# Swapping side chains on a nanobody against a nucleotidyltransferase family protein

The target, a nucleotidyltransferase family protein from a Nitrospirota bacterium: MTRPDAEWIAEALAKTGLKADIVGSLALKKQSHHDIDLTVQILEDRDYQTYWYALEQLGFRYERTDPPPSGEIWVGRSRDGTSLVLDMHPVGRHPEQHYPRLSH

The starting nanobody: QVQLQESGGGLVQAGGSLRLSCAASGSSISNYNMGWYRQAPGKQRELVAVIYSGETIYADSVKGRFTISRDNAKNTVYLQMDSLRPEDTAVYYCNAAPRLNPRERYWGQGTQVTVSS

Folding the sequences together gives this model.
């Protein structure tokens, strides 16, 4: 039942003013028991910070960044207590563009 | 690079107040998102409050009771905790996260807060 969980997370991000979209197998209305894939549009550094802390406020914890086609892996729980893994994809102005990292 | 030292924890009765302080050294806190997290026994560390980009976020469980603030001149961050409840019992950690690389996080050693009923 991960589509409603993905909608909950996308709605929470939208309340912060971010644009988030469900992608991957859940965008095709297929069930996924392992990963929820979302894009989040990051147009400036503040958007990345907002995305980060919004997920922490929902109780998720950043775990790691995986190589493409994966993104930033977050772990937490659904509202019913079921474990969730988020595969989050920060993107630029267009969904195919990765958000440039500001590390270094 | 930045070193964080929490203080102000202790034992307090329910309904009471505490003020936590986080003194930073080695770098200016003005370059970081500053926050407080807490960890109760058997639970994961959770966000309590954070200041980032002029915004303040609180966990729902502490809204209206806790206030985060910063004093850049003293290089110190505070958490004012009012109307304390037993469920606020935890180790409280100060956190600094660089705004340009928020995955590179610096933590203090924590200060214990125990709220008795």
């Amino acid at each position: 039942m991960t589509r409603p969980d993905a909608e909950w997370i996308a709605e929470a991000l939208a309340k912060t003013g971010l644009k988030a979209d469900i992608v991957g197998s859940l965008a095709l209305k297929k069930q996924s028991h392992h990963d929820i894939d979302l894009t989040v549009q990051i147009l400036e550094d503040r958007d990345y910070q907002t995305y980060w802390y919004a997920l922490e406020q929902l109780g998720f914890r950043y775990e790691r960044t995986d190589p493409p086609p994966s993104g930033e892996i977050w772990v937490g729980r659904s509202r019913d207590g079921t474990s969730l893994v988020l595969d989050m994809h920060p993107v630029g102005r267009h969904p195919e563009q990765h958000y440039p990292r500001l590390s270094h | 690079q930045v070193q964080l030292q929490e203080s102000g924890g202790g034992l307090v009765q329910a309904g009471g107040s505490l003020r936590l302080s986080c003194a930073a050294s080695g770098s200016s806190i003005s370059n970081y998102n500053m926050g407080w997290y807490r960890q109760a026994p058997g639970k994961q560390r959770e966000l309590v409050a954070v200041i980032y980009s002029g915004e303040t976020i609180y966990a729902d469980s502490v809204k209206g009771r806790f206030t985060i603030s910063r004093d850049n001149a003293k290089n110190t961050v505070y958490l004012q905790m009012d109307s304390l409840r037993p469920e606020d019992t935890a180790v409280y950690y100060c956190n600094a996260a660089p705004r340009l690389n928020p995955r590179e996080r610096y933590w203090g050693q924590g200060t214990q807060v125990t709220v008795s009923s």

The site was mostly helical, running from target Asp45 to Gln57, with strand residues such as Tyr62 alongside. The binder's CDR1 and CDR2 loops gathered around target Gln49 and Tyr53, CDR3 covered Trp52, and the framework reached Glu56.

All structures and binding effects here were computed, and none was tested experimentally. Each round compared swaps in the binder with the parent, the best design so far. Numbering is sequential and follows no antibody scheme.

## Round 1: lysine in place of Tyr52, phenylalanine in place of Leu100

The predicted effect was much weaker binding. Binder Tyr52 had rested against target Gln49, Thr50 and Tyr53 and hydrogen-bonded to Thr50, while Leu100 touched target Asp45. The variant could not be placed reliably, perhaps because flexible lysine replaces a broad ring poorly.

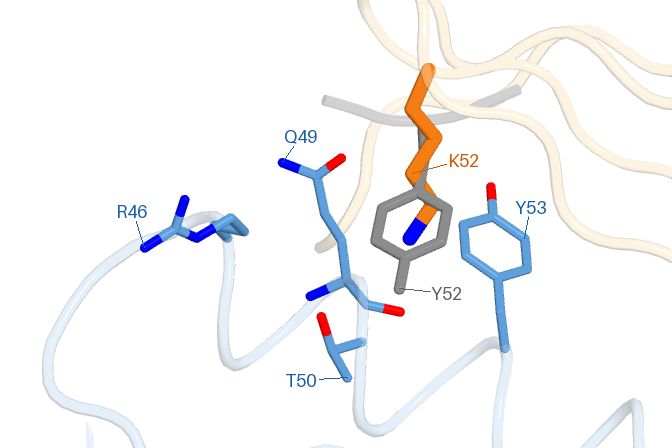
Lysine in place of Tyr52, overlaid on the parent's pose near target Gln49, Thr50 and Tyr53 (old side chain gray, new orange, target blue). These views use one predicted model apiece and draw its polar contacts as dashes; the text follows the consensus of the predictions, so the two can differ.

## Round 2: alanine in place of Ser53, aspartate in place of Arg103

This pair sharply lowered predicted affinity and left no dependable pose. Alanine lacks the hydroxyl that Ser53 had offered target Gln49, and aspartate was probably too short to copy Arg103's contacts with target Trp52, Tyr62 and Thr65.

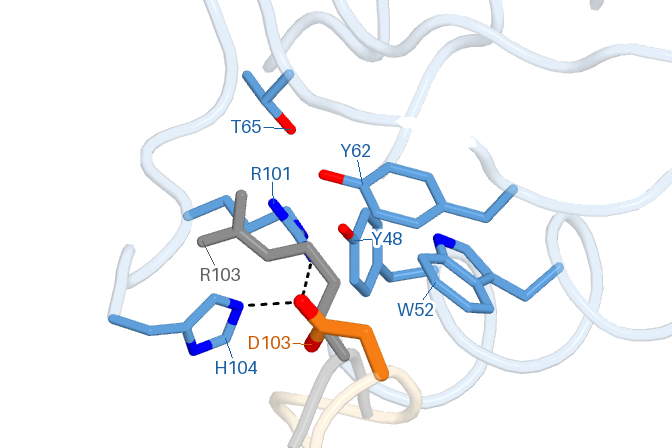
Aspartate in place of Arg103, with target Trp52, Tyr62 and Thr65.

## Round 3: methionine in place of Asn33, arginine in place of Tyr52, asparagine in place of Arg103

Modelled binding deteriorated badly. Binder Met33 still touched target Gln49 and Tyr53, but without asparagine's hydrogen bonds. Binder Arg52 left target Tyr53 and brought a positive charge beside target Arg46, a likely repulsion. Binder Asn103 retained only target Trp52.

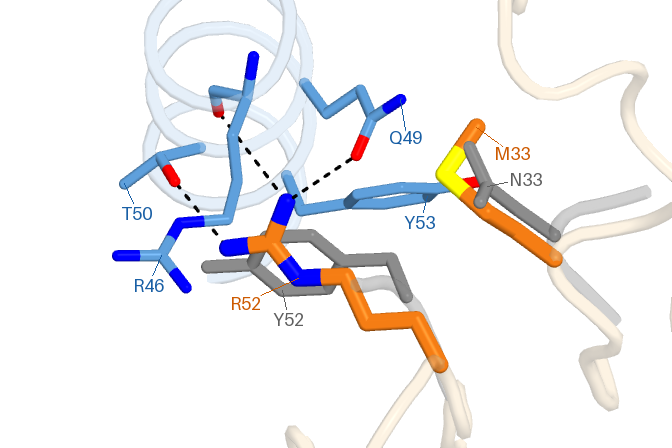
Arginine in place of Tyr52 and methionine in place of Asn33, with target Arg46, Gln49 and Tyr53.

## Round 4: aspartate in place of Asn33, arginine in place of Asn101

These swaps stabilized the predicted complex, and both were carried forward. Binder Asp33, shaped much like asparagine, preserved the hydrogen bonds to target Gln49 and Tyr53. Position 101 went from grazing target Ser103 to lying against target Leu102, and binder Arg103 gained a salt bridge to target Glu96. Either swap could have been responsible.

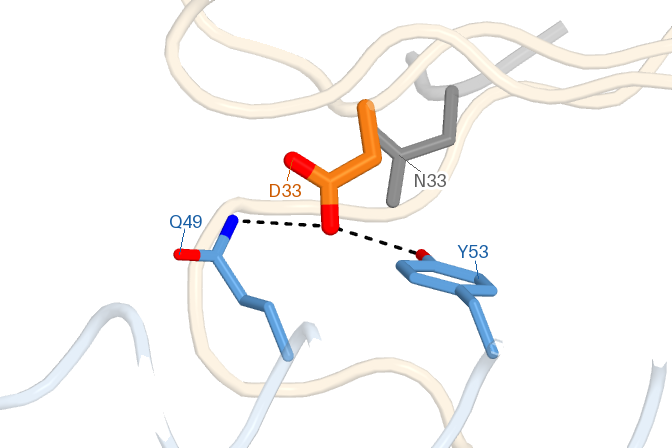
Aspartate in place of Asn33, with target Gln49 and Tyr53.

## Round 5: threonine in place of Leu100, lysine in place of Arg105

Computationally, this variant bound comparably to the parent, which stayed. Binder Lys105 kept the positive charge and the salt bridge to target Glu56. Binder Thr100 held target Asp45 but let go of Pro95 and Tyr99, suggesting those contacts mattered little.

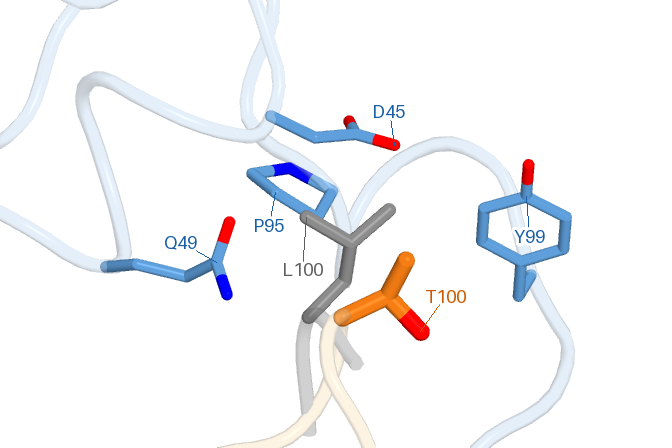
Threonine in place of Leu100, with target Asp45, Pro95 and Tyr99.

## Round 6: tyrosines in place of Pro102 and Arg103

Binding was expected to get much weaker. Binder Tyr102 added target Gln49 and Tyr53 to proline's contacts. Binder Tyr103, however, lost arginine's salt bridges to target Glu72 and Glu96 and its hydrogen bonds to Tyr62 and Thr65. Two bulky rings may also have distorted the loop.

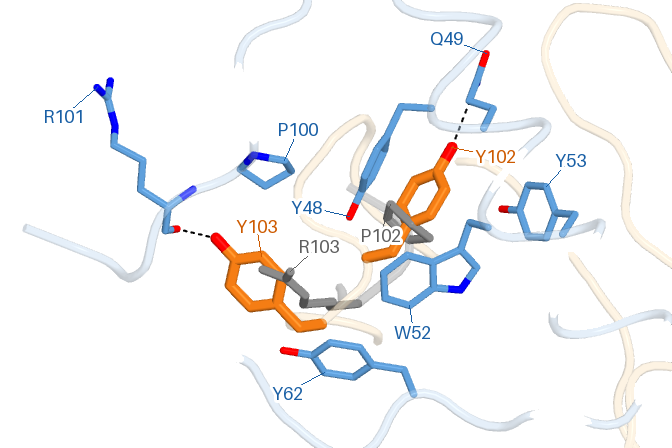
Tyrosines in place of Pro102 and Arg103, with target Tyr48, Trp52 and Tyr62.

## Round 7: leucines in place of Val50 and Arg105, histidine in place of Arg103

Together these cut predicted affinity steeply, and no trustworthy pose emerged. Binder Val50 had touched target Tyr53, while the arginines had paired with target Glu56, Glu72 and Glu96. Removing both positive charges plausibly hurt beside those acids.

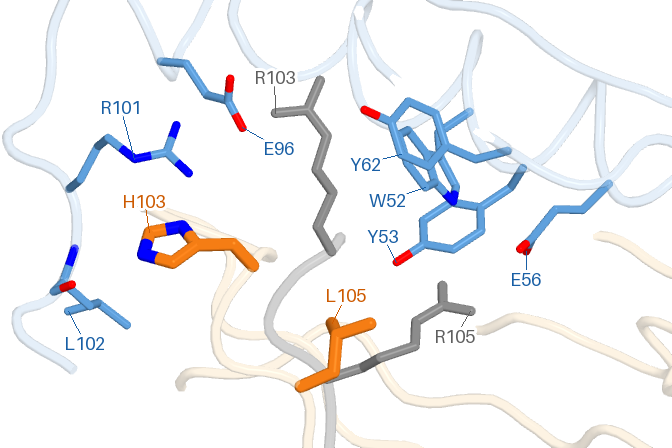
Histidine in place of Arg103 and leucine in place of Arg105, overlaid on the parent's pose near target Trp52, Glu56 and Glu96.

## Round 8: phenylalanine in place of Val50, histidine in place of Ser53, tryptophan in place of Glu55

Computed binding fell far below the parent's, with the binder's placement uncertain. The old side chains had met target Tyr53, Gln49 and Arg46, with a salt bridge from binder Glu55 to that arginine. Three new rings may have overcrowded CDR2.

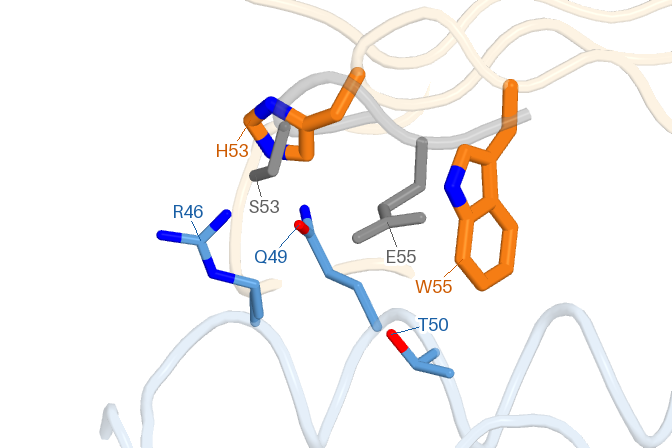
Tryptophan in place of Glu55 and histidine in place of Ser53, with target Arg46, Gln49 and Thr50.

## Round 9: tryptophan in place of Tyr52, asparagine in place of Ile57

The outcome was a greatly destabilized model complex. Tryptophan touched only target Arg46, abandoning tyrosine's contacts, so an aromatic ring alone seemed insufficient. Binder Asn57 hydrogen-bonded to target Gln57 but gave up isoleucine's packing against target Tyr53.

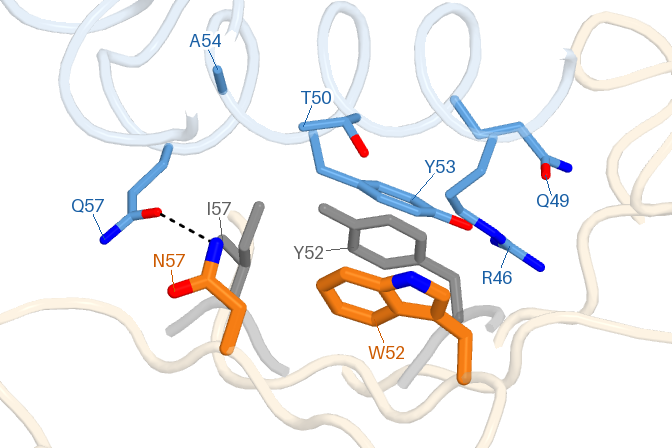
Tryptophan in place of Tyr52 and asparagine in place of Ile57, with target Arg46, Tyr53 and Gln57.

## Round 10: serine in place of Glu55, threonine in place of Pro98, proline in place of Arg103

Computationally, this variant bound more favorably and became the parent. Binder Ser55 replaced the salt bridge to target Arg46 with a hydrogen bond, Pro103 kept only target Trp52, and position 98 had no lasting contact before or after.

Meanwhile, binder Arg101 left target Leu102 to form a salt bridge with Asp45 and lean on Tyr48. Removing one proline and adding another may have reshaped CDR3, though no swap was tested alone.

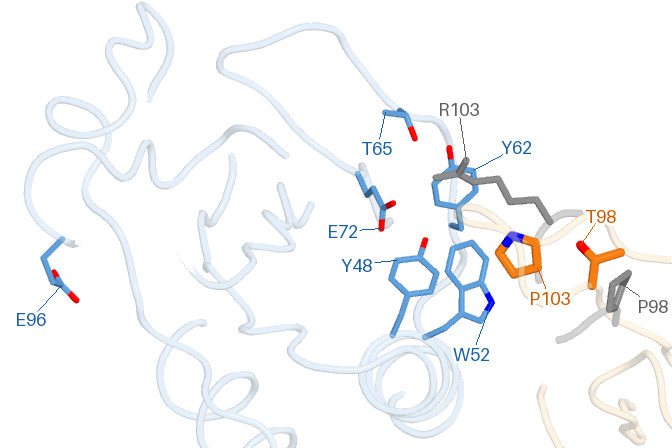
Proline in place of Arg103 and threonine in place of Pro98, with target Tyr48, Trp52 and Tyr62.

## Round 11: leucines in place of Tyr52 and Pro102, threonine in place of Ser55

The expected effect was much weaker binding. Binder Leu52, lacking a ring and hydroxyl, held only target Tyr53, and Thr55 lost the hydrogen bond to target Arg46. Binder Leu102 kept proline's partners and added target Tyr48 and Glu72, apparently without compensating.

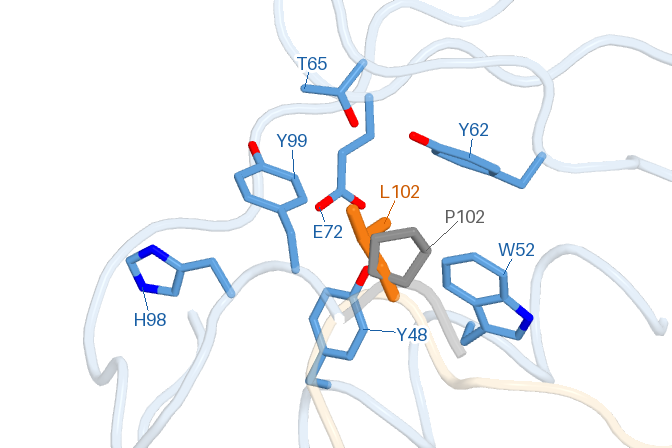
Leucine in place of Pro102, with target Tyr48, Trp52, Tyr62 and Glu72.

## Round 12: glycine in place of Ser55, proline in place of Arg101, arginine in place of Pro103

These swaps left predicted affinity about unchanged and were not kept. The bonds from position 55 to target Arg46 and from 101 to target Asp45 disappeared. New contacts may have offset them: binder Pro101 reached target Tyr99 and Arg101, while binder Arg103 hydrogen-bonded to target Tyr53.

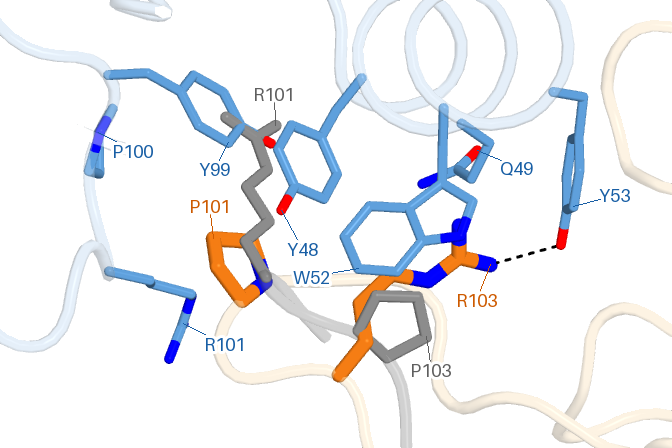
Proline in place of Arg101 and arginine in place of Pro103, with target Tyr48, Trp52 and Tyr53.

## Round 13: leucine in place of Asp33, isoleucine in place of Arg99, lysine in place of Arg101

Modelled binding deteriorated severely. Binder Lys101 preserved arginine's contacts with target Asp45 and Tyr48, so suspicion fell on the other swaps. Nonpolar Leu33 lost the hydrogen bonds to target Gln49 and Tyr53, and Ile99 only brushed target Gln49, where arginine had packed.

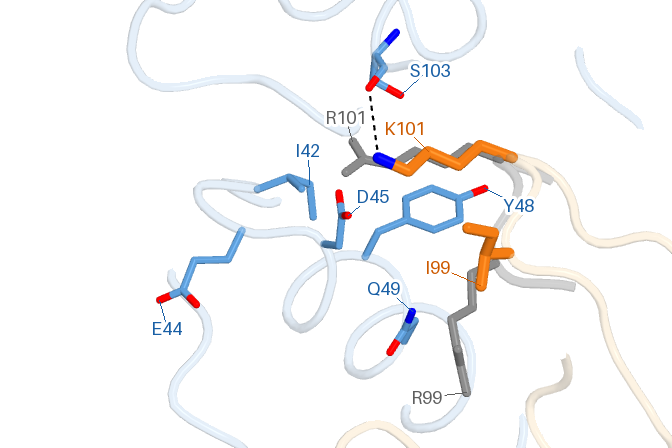
Lysine in place of Arg101 and isoleucine in place of Arg99, with target Asp45, Tyr48 and Gln49.

## Round 14: leucine in place of Ser55, lysine in place of Pro103

This pair destabilized the predicted complex. Binder Lys103 added contacts with target Tyr62 and Thr65, but leucine could not supply serine's hydrogen bond to target Arg46. The binder also shifted, and its Arg101 lost the salt bridge to target Asp45.

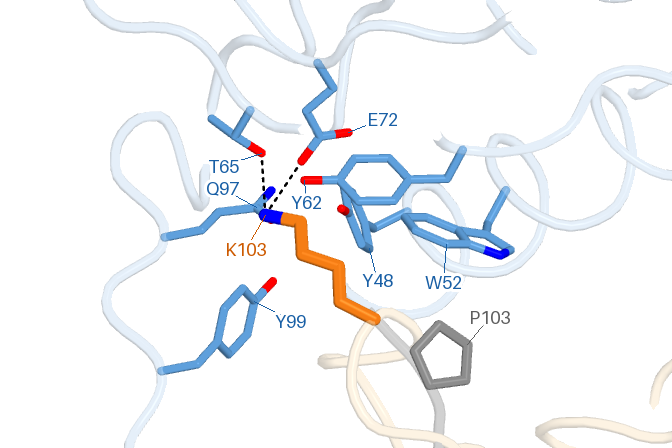
Lysine in place of Pro103, with target Trp52, Tyr62 and Thr65.

## Round 15: arginine in place of Ser53, glutamine in place of Ser55, phenylalanine in place of Tyr58

In the model, this variant bound about as well as the parent, which was retained. Binder Arg53 still hydrogen-bonded to target Gln49, while positions 53 and 55 traded hydrogen bonds to target Arg46 for packing. Position 58 held target Gln57 through its backbone, which probably made the hydroxyl dispensable.

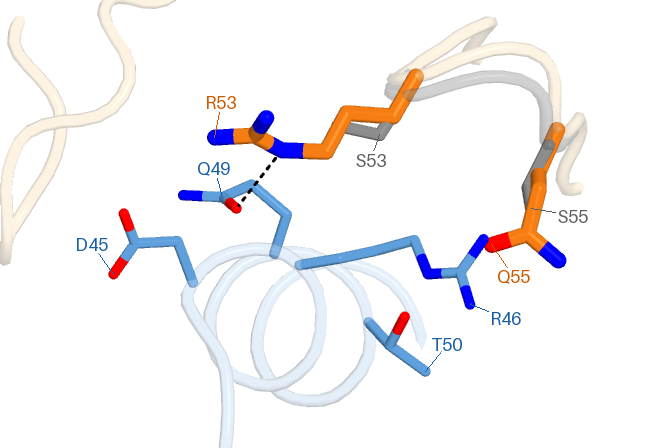
Arginine in place of Ser53 and glutamine in place of Ser55, with target Arg46 and Gln49.

## Round 16: threonine in place of Asp33, histidine in place of Tyr52, asparagine in place of Pro102

The computed result was far weaker binding, although binder His52 reproduced tyrosine's contacts. Binder Thr33 lost the hydrogen bonds to target Gln49 and Tyr53, polar Asn102 left target Trp52 and Tyr62 for the target's C-terminal tail, and the pose moved.

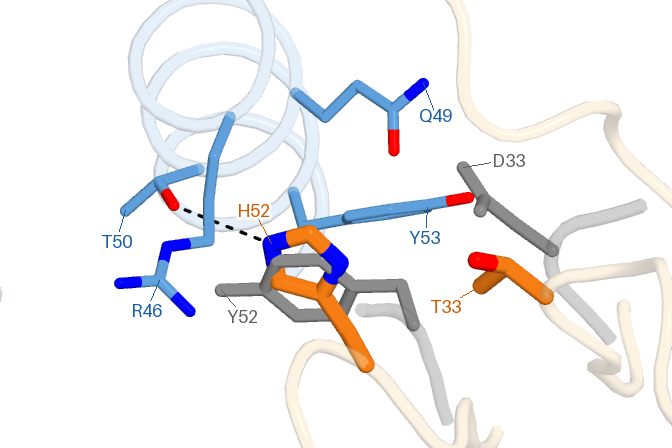
Histidine in place of Tyr52 and threonine in place of Asp33, with target Gln49, Thr50 and Tyr53.

## The final design and what the target wants

The best design came from round 10 and was predicted to bind far better than the start. It carried Asp33 and Arg101 from round 4, plus Ser55, Thr98 and Pro103.

Its sequence: QVQLQESGGGLVQAGGSLRLSCAASGSSISNYDMGWYRQAPGKQRELVAVIYSGSTIYADSVKGRFTISRDNAKNTVYLQMDSLRPEDTAVYYCNAATRLRPPERYWGQGTQVTVSS

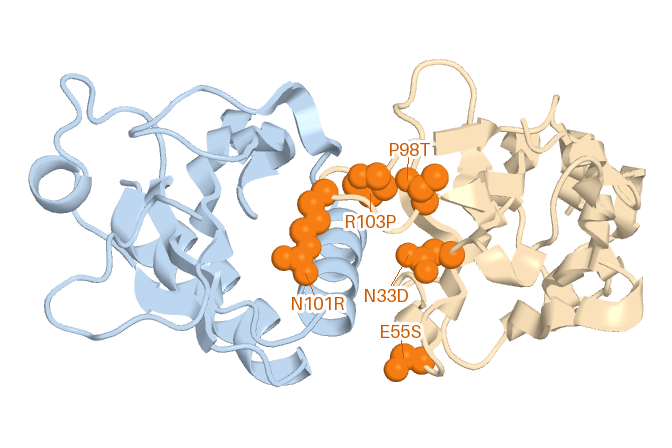
The final complex, with the target pale blue, the binder pale orange and the changed side chains as orange spheres.

Because swaps always came in groups, preferences at single positions are inferences. Around target Gln49, Thr50 and Tyr53, the predictions favored a short hydrogen-bonding aspartate or asparagine at binder position 33 and tyrosine at 52, supported by nonpolar Leu47, Val50 and Ile57. Binder positions 53 and 55 tolerated both small and long polar side chains.

In CDR3, they favored proline at 102 against target Trp52 and Tyr62, proline or arginine at 103, and a positive charge at 105 facing target Glu56. Arginine at 101 suited target Asp45 and Tyr48, though it was replaceable. The predictions argued against replacing binder Tyr52 or Pro102, making position 33 nonpolar, crowding CDR2 with rings, or removing the charges at 103 and 105 together.